The target is a phage protein from Bacillales.

Target sequence: MKTEFTYKLSPEAKWAHDVKGNAAPVYVKIALNVTEEYATTKYGIAHNILIPFVAEQTLTDESHIQPISLEEYIAETNNE

Starting nanobody, numbered sequentially along the chain: EVQLVESGGGLVQAGGSLRLSCAASGSVSGVLSTGWYRQAPGKQRVVVASILKGLGPRYSNSVKGRFTISRDNAKNTVYLQMNSLKPEDTAVYYCWLNLTPFERYWGQGTQVTVSS

Here is the predicted structure of the unmutated complex.
């Protein structure tokens, strides 16, 4: 099944700025195909295991990357 | 399986430009991320530039404003345009491609040498 892991890159990562010029957060989604059992039993572990990958791929310190719920991702990115 | 082949390296004077290519062959579908590492003699590999699906490109501070990564999906090829080259850019450049976070492929590398 398609399973989505979502992250917030804090404003300190300086990926984005708001209309006033202040640093703003950026949101990242990683989609994987996994078994339903894996998605229901290992989601939390996988969510954390992928932090180093997100850090590498965004050239961002892990301290600036927070795993977030899909619900929060959707609420914050509303215009996907 | 995916195979990656780098090309475009060579010897160039400081201030010059090179364009690296990384051609992917095999079953390439749904690329999650791709990018370039470089390894100077006696040093560890370091990320130079990367593209993660859903985000724009990111660059190391040492190459920002000078290097540009791009991708041509029709050719399954990723490029690194390298401008204003400096002797410290001398390294073997490796491309990578991730289909998933757990499925990464590497090229064999292409040598870039920048003389003063």
């Amino acid at each position: 099944m398609k399973t989505e892991f979502t992250y917030k890159l804090s404003p300190e990562a300086k990926w984005a700025h708001d209309v006033k010029g202040n640093a703003a957060p950026v949101y990242v989604k990683i989609a994987l195909n996994v078994t339903e059992e894996y998605a229901t039993t290992k989601y939390g572990i996988a969510h954390n295991i992928l932090i180093p990958f997100v850090a590498e791929q965004t050239l961002t310190d892990e301290s600036h990357i927070q795993p977030i719920s899909l619900e929060e991702y959707i609420a914050e990115t509303n215009n996907e | 399986e995916v195979q990656l082949v780098e090309s475009g390296g060579g010897l160039v004077q400081a201030g010059g430009s090179l364009r690296l290519s990384c051609a992917a062959s095999g079953s390439v579908s749904g690329v999650l991320s791709t990018g370039w590492y470089r390894q100077a003699p006696g040093k560890q590999r370091v990320v130079v530039a990367s593209i993660l699906k859903g985000l724009g490109p990111r660059y190391s501070n040492s190459v920002k404003g000078r290097f540009t990564i791009s991708r041509d999906n029709a050719k399954n090829t990723v490029y690194l345009q390298m401008n204003s080259l400096k002797p410290e850019d001398t390294a073997v450049y490796y491309c990578w491609l991730n289909l998933t976070p757990f499925e990464r492929y590497w090229g064999q590398g292409t040598q870039v040498t920048v003389s003063s």

All structures and effects on binding described here come from computer modelling, and none has been measured.

## Candidate 1: positions 50 and 104

We change S to K at position 50 in CDR2 and R to G at position 104 in CDR3. The binder's S50 hydrogen-bonds to the backbone of target Q57, and its R104 forms a salt bridge with target E56. Does the candidate retain, exceed or fall short of the binding of the parent sequence, our best design so far?

Prediction: It falls short. No reliable pose emerges. Glycine cannot form the salt bridge and lysine may crowd serine's site, but either change could be responsible.

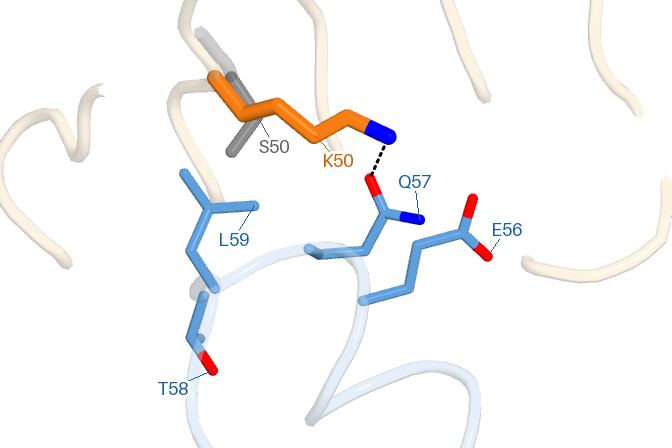
S to K at position 50 near target E56, Q57, T58 and L59, with the old side chain gray, the new one orange and the target blue. Throughout, dashed lines are the polar contacts of just the one model drawn; the text counts only contacts that most of the models share.

## Candidate 2: positions 55 and 104

We change L to M at position 55 in CDR2, where leucine rests against target W15 and V28, and R to L at position 104, the partner of target E56. Is this an improvement?

Prediction: No, it is a large step backward. The binder's placement becomes uncertain. Leucine offers E56 no charge, and flexible methionine may fit less snugly, though we cannot separate the effects.

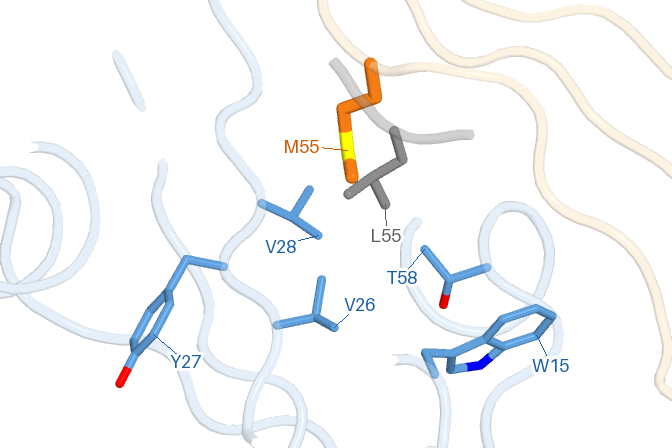
L to M at position 55, with target W15, V26, V28 and T58.

## Candidate 3: position 52

We change L to V at position 52 in CDR2, where leucine lies against target I30 and Q57. In which direction does this push binding?

Prediction: Downward. Valine touches target Q57 and T58 but loses I30. One carbon shorter, it probably cannot reach that hydrophobic surface.

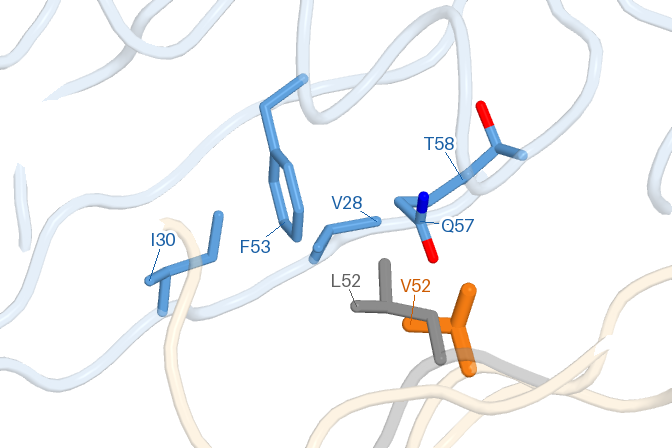
L to V at position 52, with target V28, I30, F53, Q57 and T58.

## Candidate 4: position 104

We change R to D at position 104, reversing the charge opposite target E56. Should this candidate bind more strongly?

Prediction: No, it appears to bind more weakly. No dependable pose is found. Aspartate gives up the salt bridge and may also repel the target's glutamate.

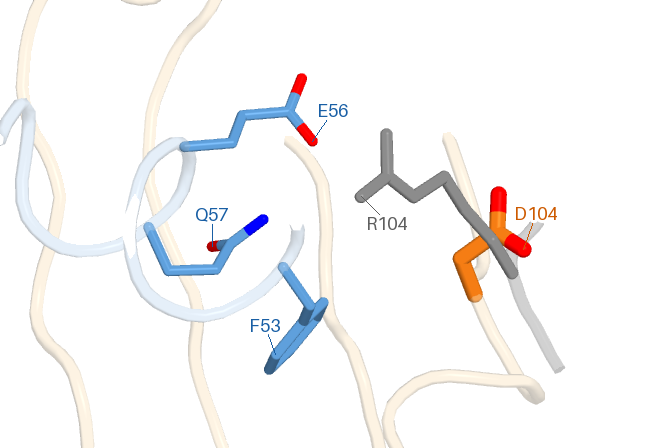
R to D at position 104, with target F53, E56 and Q57.

## Candidate 5: positions 56 and 98

We change G to P at position 56 in CDR2, which grazes target W15, and N to I at position 98 in CDR3, which sits against target F53. Could this weaken the interaction?

Prediction: Yes, it likely does. The proline packs against W15 and the isoleucine against F53, while binder L55 gains target V26 and binder R104 gains F53. However, binder W96 loses target Q57, and binder F102 loses target L50. The new packing may come at the expense of the overall fit.

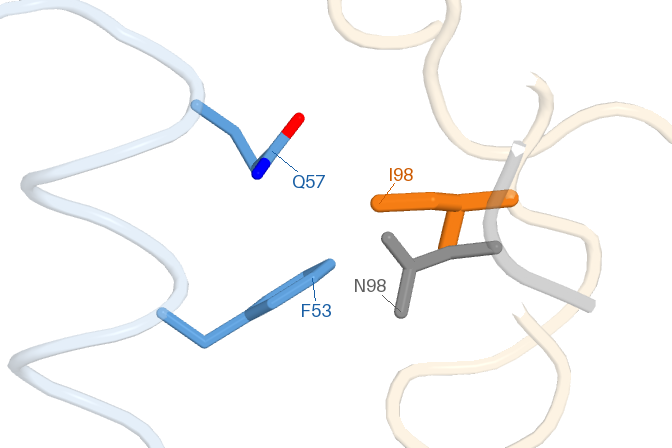
N to I at position 98, with target F53 and Q57.

## Candidate 6: position 52

We change L to K at position 52, beside target I30 and Q57. Does binding hold, rise or fall?

Prediction: It falls far short of the parent sequence. The model cannot place the binder with confidence. Burying a charge against a hydrophobic surface is costly, which probably explains why lysine fares worse than valine.

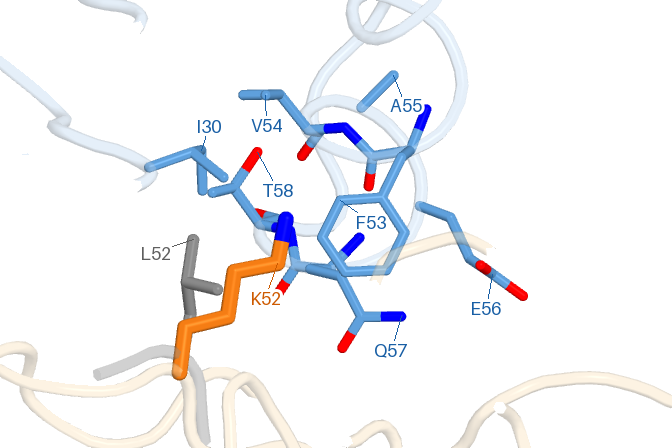
L to K at position 52, overlaid on the parent's pose, with target I30, F53, E56, Q57 and T58.

## Candidate 7: position 102

We change F to Y at position 102 in CDR3, where the ring leans on target L50. Is this an improvement?

Prediction: No, it is on par, and we keep phenylalanine. Tyrosine only brushes target L32, Y38 and L50, suggesting that this spot accommodates a hydroxyl without profiting from it.

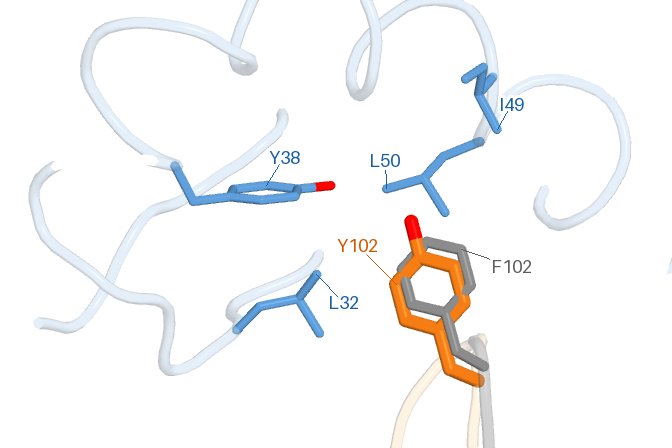
F to Y at position 102, with target L32, Y38, I49 and L50.

## Candidate 8: position 104

We change R to N at position 104, putting a neutral amide in place of the charge paired with target E56. Which way does binding move?

Prediction: Downward. Asparagine makes no lasting contact with the target. Binder L55 picks up target V26, while binder L52 loses target Q57. Since even a neutral replacement does worse, arginine's reach and positive charge both seem useful.

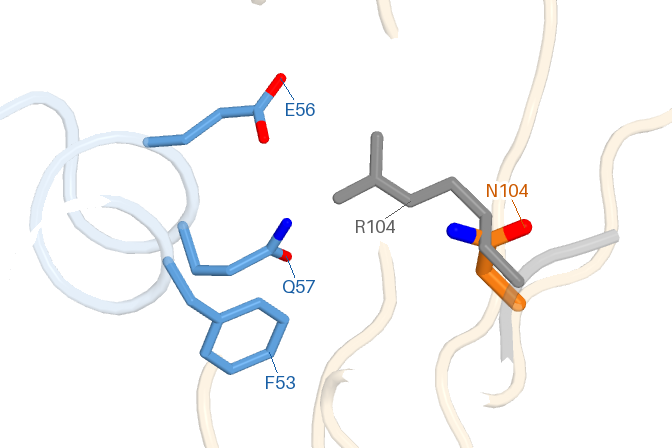
R to N at position 104, with target F53, E56 and Q57.

## Candidate 9: position 96

We change W to Y at position 96 in CDR3, where tryptophan presses against target Q57. Should this bind more strongly?

Prediction: Yes, it appears to, and it becomes the parent sequence. Tyrosine keeps the packing and adds a hydrogen bond to Q57. The glutamine's amide seems to favor a well-placed polar partner over bulk.

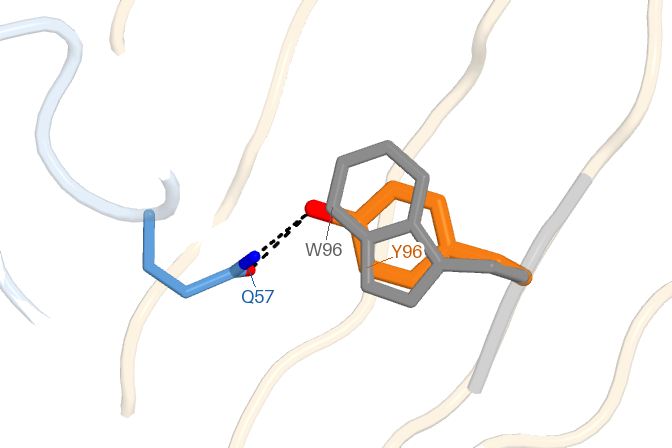
W to Y at position 96, with target Q57.

## Candidate 10: positions 55 and 101

We change L to A at position 55, which contacts target W15 and V28, and P to A at position 101 in CDR3, which nestles among target L32, L50 and F53. Could this weaken the interaction?

Prediction: Yes, probably by a wide margin. No convincing pose remains. Both changes remove hydrophobic surface, and losing proline may loosen the loop, but their shares are unknown.

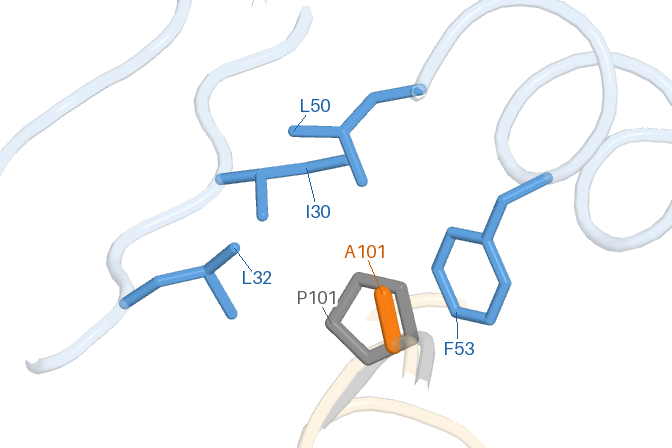
P to A at position 101, with target I30, L32, L50 and F53.

## Candidate 11: positions 30 and 52

We change G to N at position 30 in CDR1, which has no stable target contact, and L to F at position 52, which in this parent rests on target Q57. Does the candidate match, exceed or trail the parent sequence?

Prediction: It exceeds it, and both changes carry forward. Binder N30 stays clear of the target, while F52 spreads across target V28, I30, F53, Q57 and T58. Binder Y37 and N98 gain hydrogen bonds to Q57, and binder L55 reaches target V26, although binder R58 loses its bond to the target T58 backbone. The ring plausibly fills space that leucine leaves empty, but an indirect contribution from N30 remains possible.

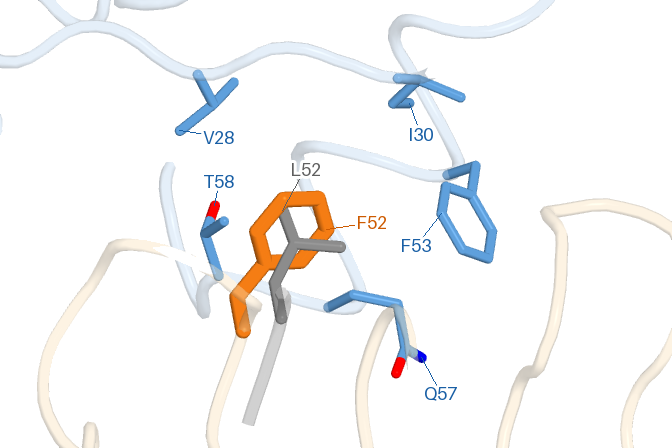
L to F at position 52, with target V28, I30, F53, Q57 and T58.

## Candidate 12: positions 52 and 57

We change F to V at position 52, which covers the patch around target V28, I30 and F53, and P to V at position 57 in CDR2, which skims target W15. Is this an improvement?

Prediction: No, it is a major step backward. Binder V52 keeps only target Q57, and binder V57 still skims W15. The lost packing echoes candidate 3, though removing proline may also matter.

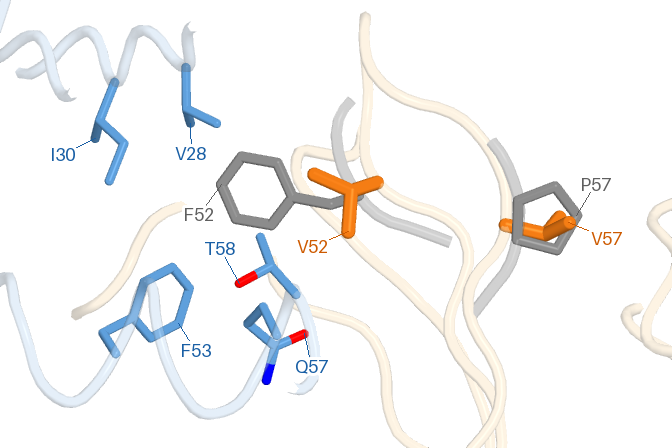
F to V at position 52 and P to V at position 57, with target V28, I30, F53, Q57 and T58.

## Candidate 13: position 56

We change G to D at position 56, in faint contact with target W15. In which direction does this push binding?

Prediction: Nowhere; it stays about the same, and we keep glycine. Aspartate hardly meets W15 either, although binder F102 slips off target L32. The charge probably remains in solvent.

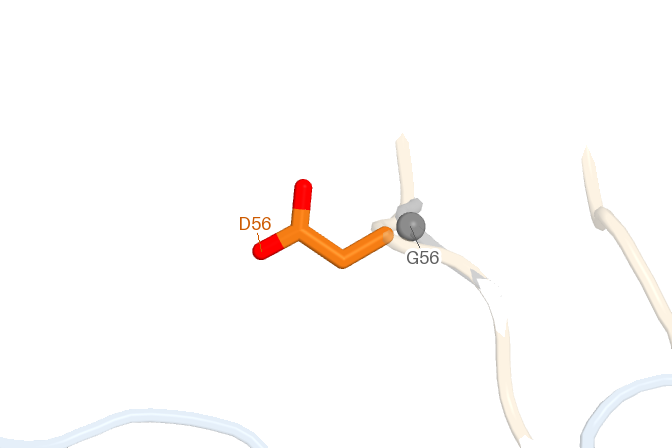
G to D at position 56, with no target residue near enough to show.

## Candidate 14: positions 55 and 59

We change L to E at position 55, which lies on target W15, V26 and V28, and Y to L at position 59 in CDR2, which just reaches target L59. Should this bind more strongly?

Prediction: No, it appears to bind much more weakly. The pose is no longer trustworthy. A carboxylate on that nonpolar patch is the likelier culprit, though neither change is tested alone.

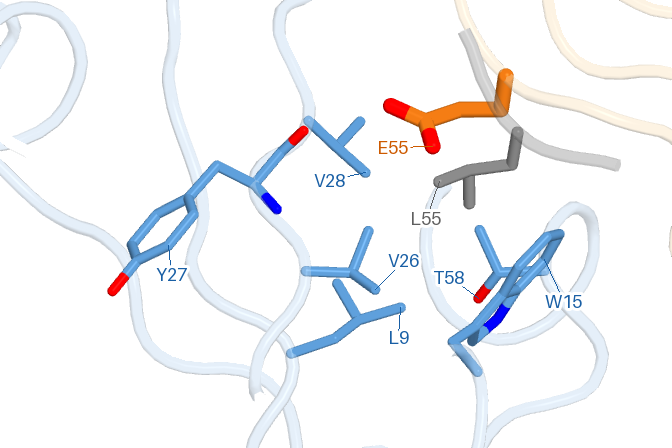
L to E at position 55, with target L9, W15, V26, V28 and T58.

## Candidate 15: positions 50 and 101

We change S to L at position 50, which hydrogen-bonds to the target Q57 backbone, and P to E at position 101, which fits against target I30, L50 and F53. Could this weaken the interaction?

Prediction: Yes, it likely weakens it greatly. The model settles on no clear pose. Leucine forfeits a hydrogen bond and glutamate brings charge to a hydrophobic patch, so this pair alone cannot tell us which matters.

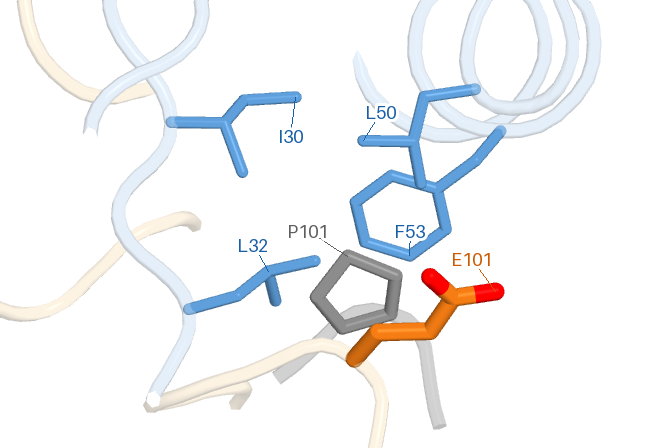
P to E at position 101, with target I30, L32, L50 and F53.

## Candidate 16: position 50

We change only S to L at position 50, again replacing the partner of the target Q57 backbone. Does binding hold, rise or fall?

Prediction: It rises, giving a new parent sequence. Leucine packs against Q57, and binder R58 gains a hydrogen bond to target T60. Several contacts lapse: binder N98 with Q57, binder F102 with target L50, and the salt bridge from binder R104 to target E56. Better filling may outweigh these losses, though the contacts do not fully explain the gain. We can now infer that glutamate at position 101 drives the drop in candidate 15.

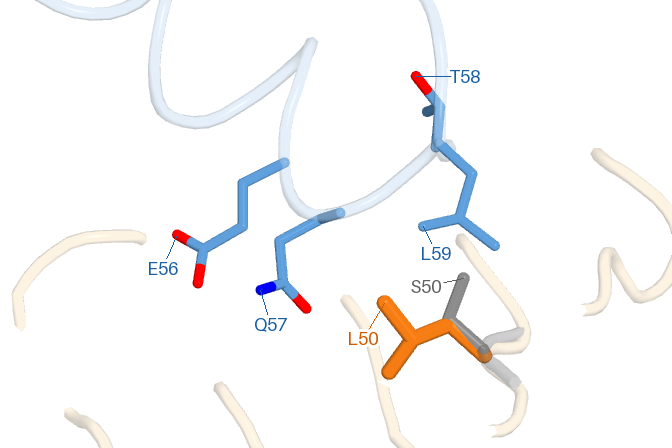
S to L at position 50, with target E56, Q57, T58 and L59.

## Candidate 17: positions 59 and 96

We change Y to F at position 59, at the fringe of target L59, and Y to E at position 96, which now simply packs against target Q57. Is this an improvement?

Prediction: Yes, and both changes are kept. Binder F59 remains peripheral, while E96 hydrogen-bonds to Q57 despite lying near the like charge of target E56. The contacts of binder N98, F102 and R104 that lapsed in candidate 16 return. This polar network may outweigh the repulsion, but neither change can take sole credit.

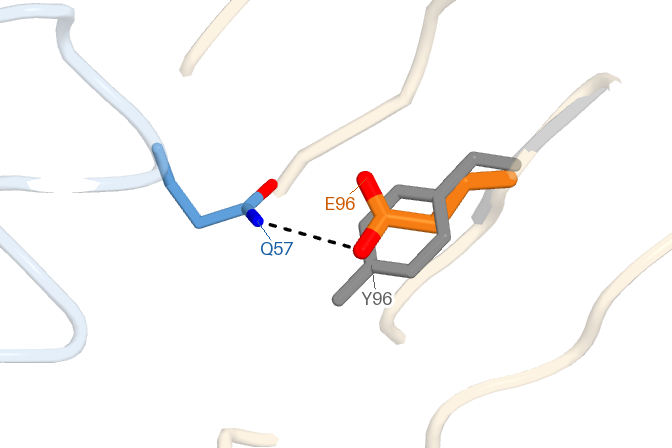
Y to E at position 96, with target Q57.

## Candidate 18: positions 30 and 98

We change N to D at position 30, which stands apart from the target, and N to R at position 98, which touches target F53 and hydrogen-bonds to target Q57. Which way does binding move?

Prediction: Downward. Binder D30 makes no steady contact, and R98 lies against F53 and Q57 without the hydrogen bond. Binder F52 gains contact with F53 and binder E96 no longer sits close to target E56, but binder F102 loses target L50. Arginine may be too long for this site, although aspartate could contribute.

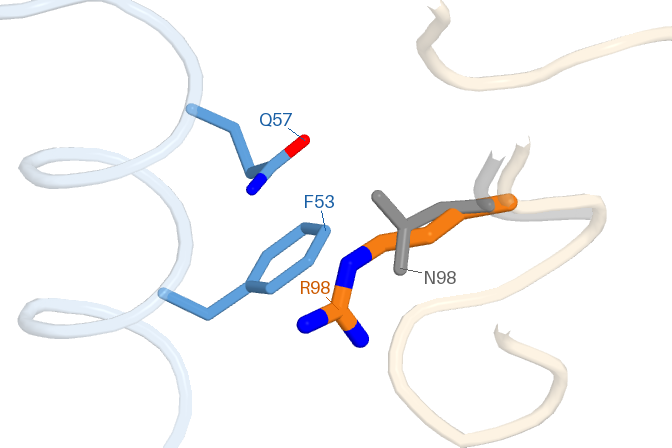
N to R at position 98, with target F53 and Q57.

## What does this target want?

Candidate 17 is the best overall, with a confidently modelled interface and predicted binding far better than the start. It carries G to N at position 30, S to L at 50, L to F at 52, Y to F at 59 and W to E at 96, by way of Y.

Final sequence: EVQLVESGGGLVQAGGSLRLSCAASGSVSNVLSTGWYRQAPGKQRVVVALIFKGLGPRFSNSVKGRFTISRDNAKNTVYLQMNSLKPEDTAVYYCELNLTPFERYWGQGTQVTVSS

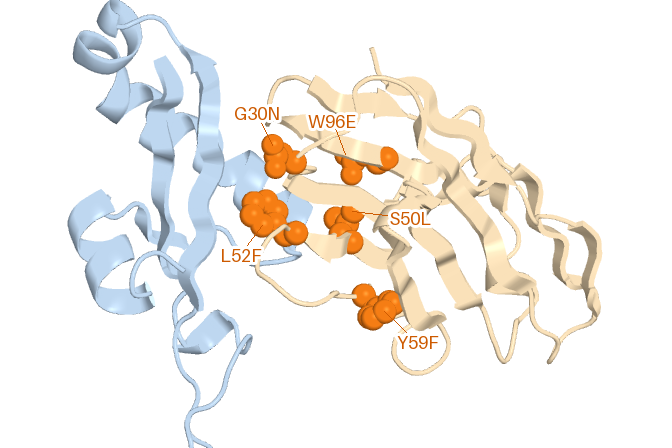
The final complex, with the target pale blue, the binder pale orange and side chains that differ from the start as orange spheres.

The predictions favor hydrophobic cover for the target's nonpolar patches. That means a large ring at binder position 52 over target V28 and I30, leucine at 55 against target W15, V26 and V28, and proline at 101 against target I30, L50 and F53, with an aromatic neighbor at 102. Support for leucine at 55 and proline at 101 comes from paired changes.

Around target Q57, they favor hydrogen-bonding side chains at binder positions 33, 37, 96 and 98, with leucine packing alongside at 50. Binder R104 pairs with target E56, and binder R58 bonds to target T60 and the backbone of target A13, K14 and L59, although positions 33, 37 and 58 are never varied.

The predictions argue against shrinking binder positions 52, 55 or 101, putting charge on them, or replacing the arginine at 104.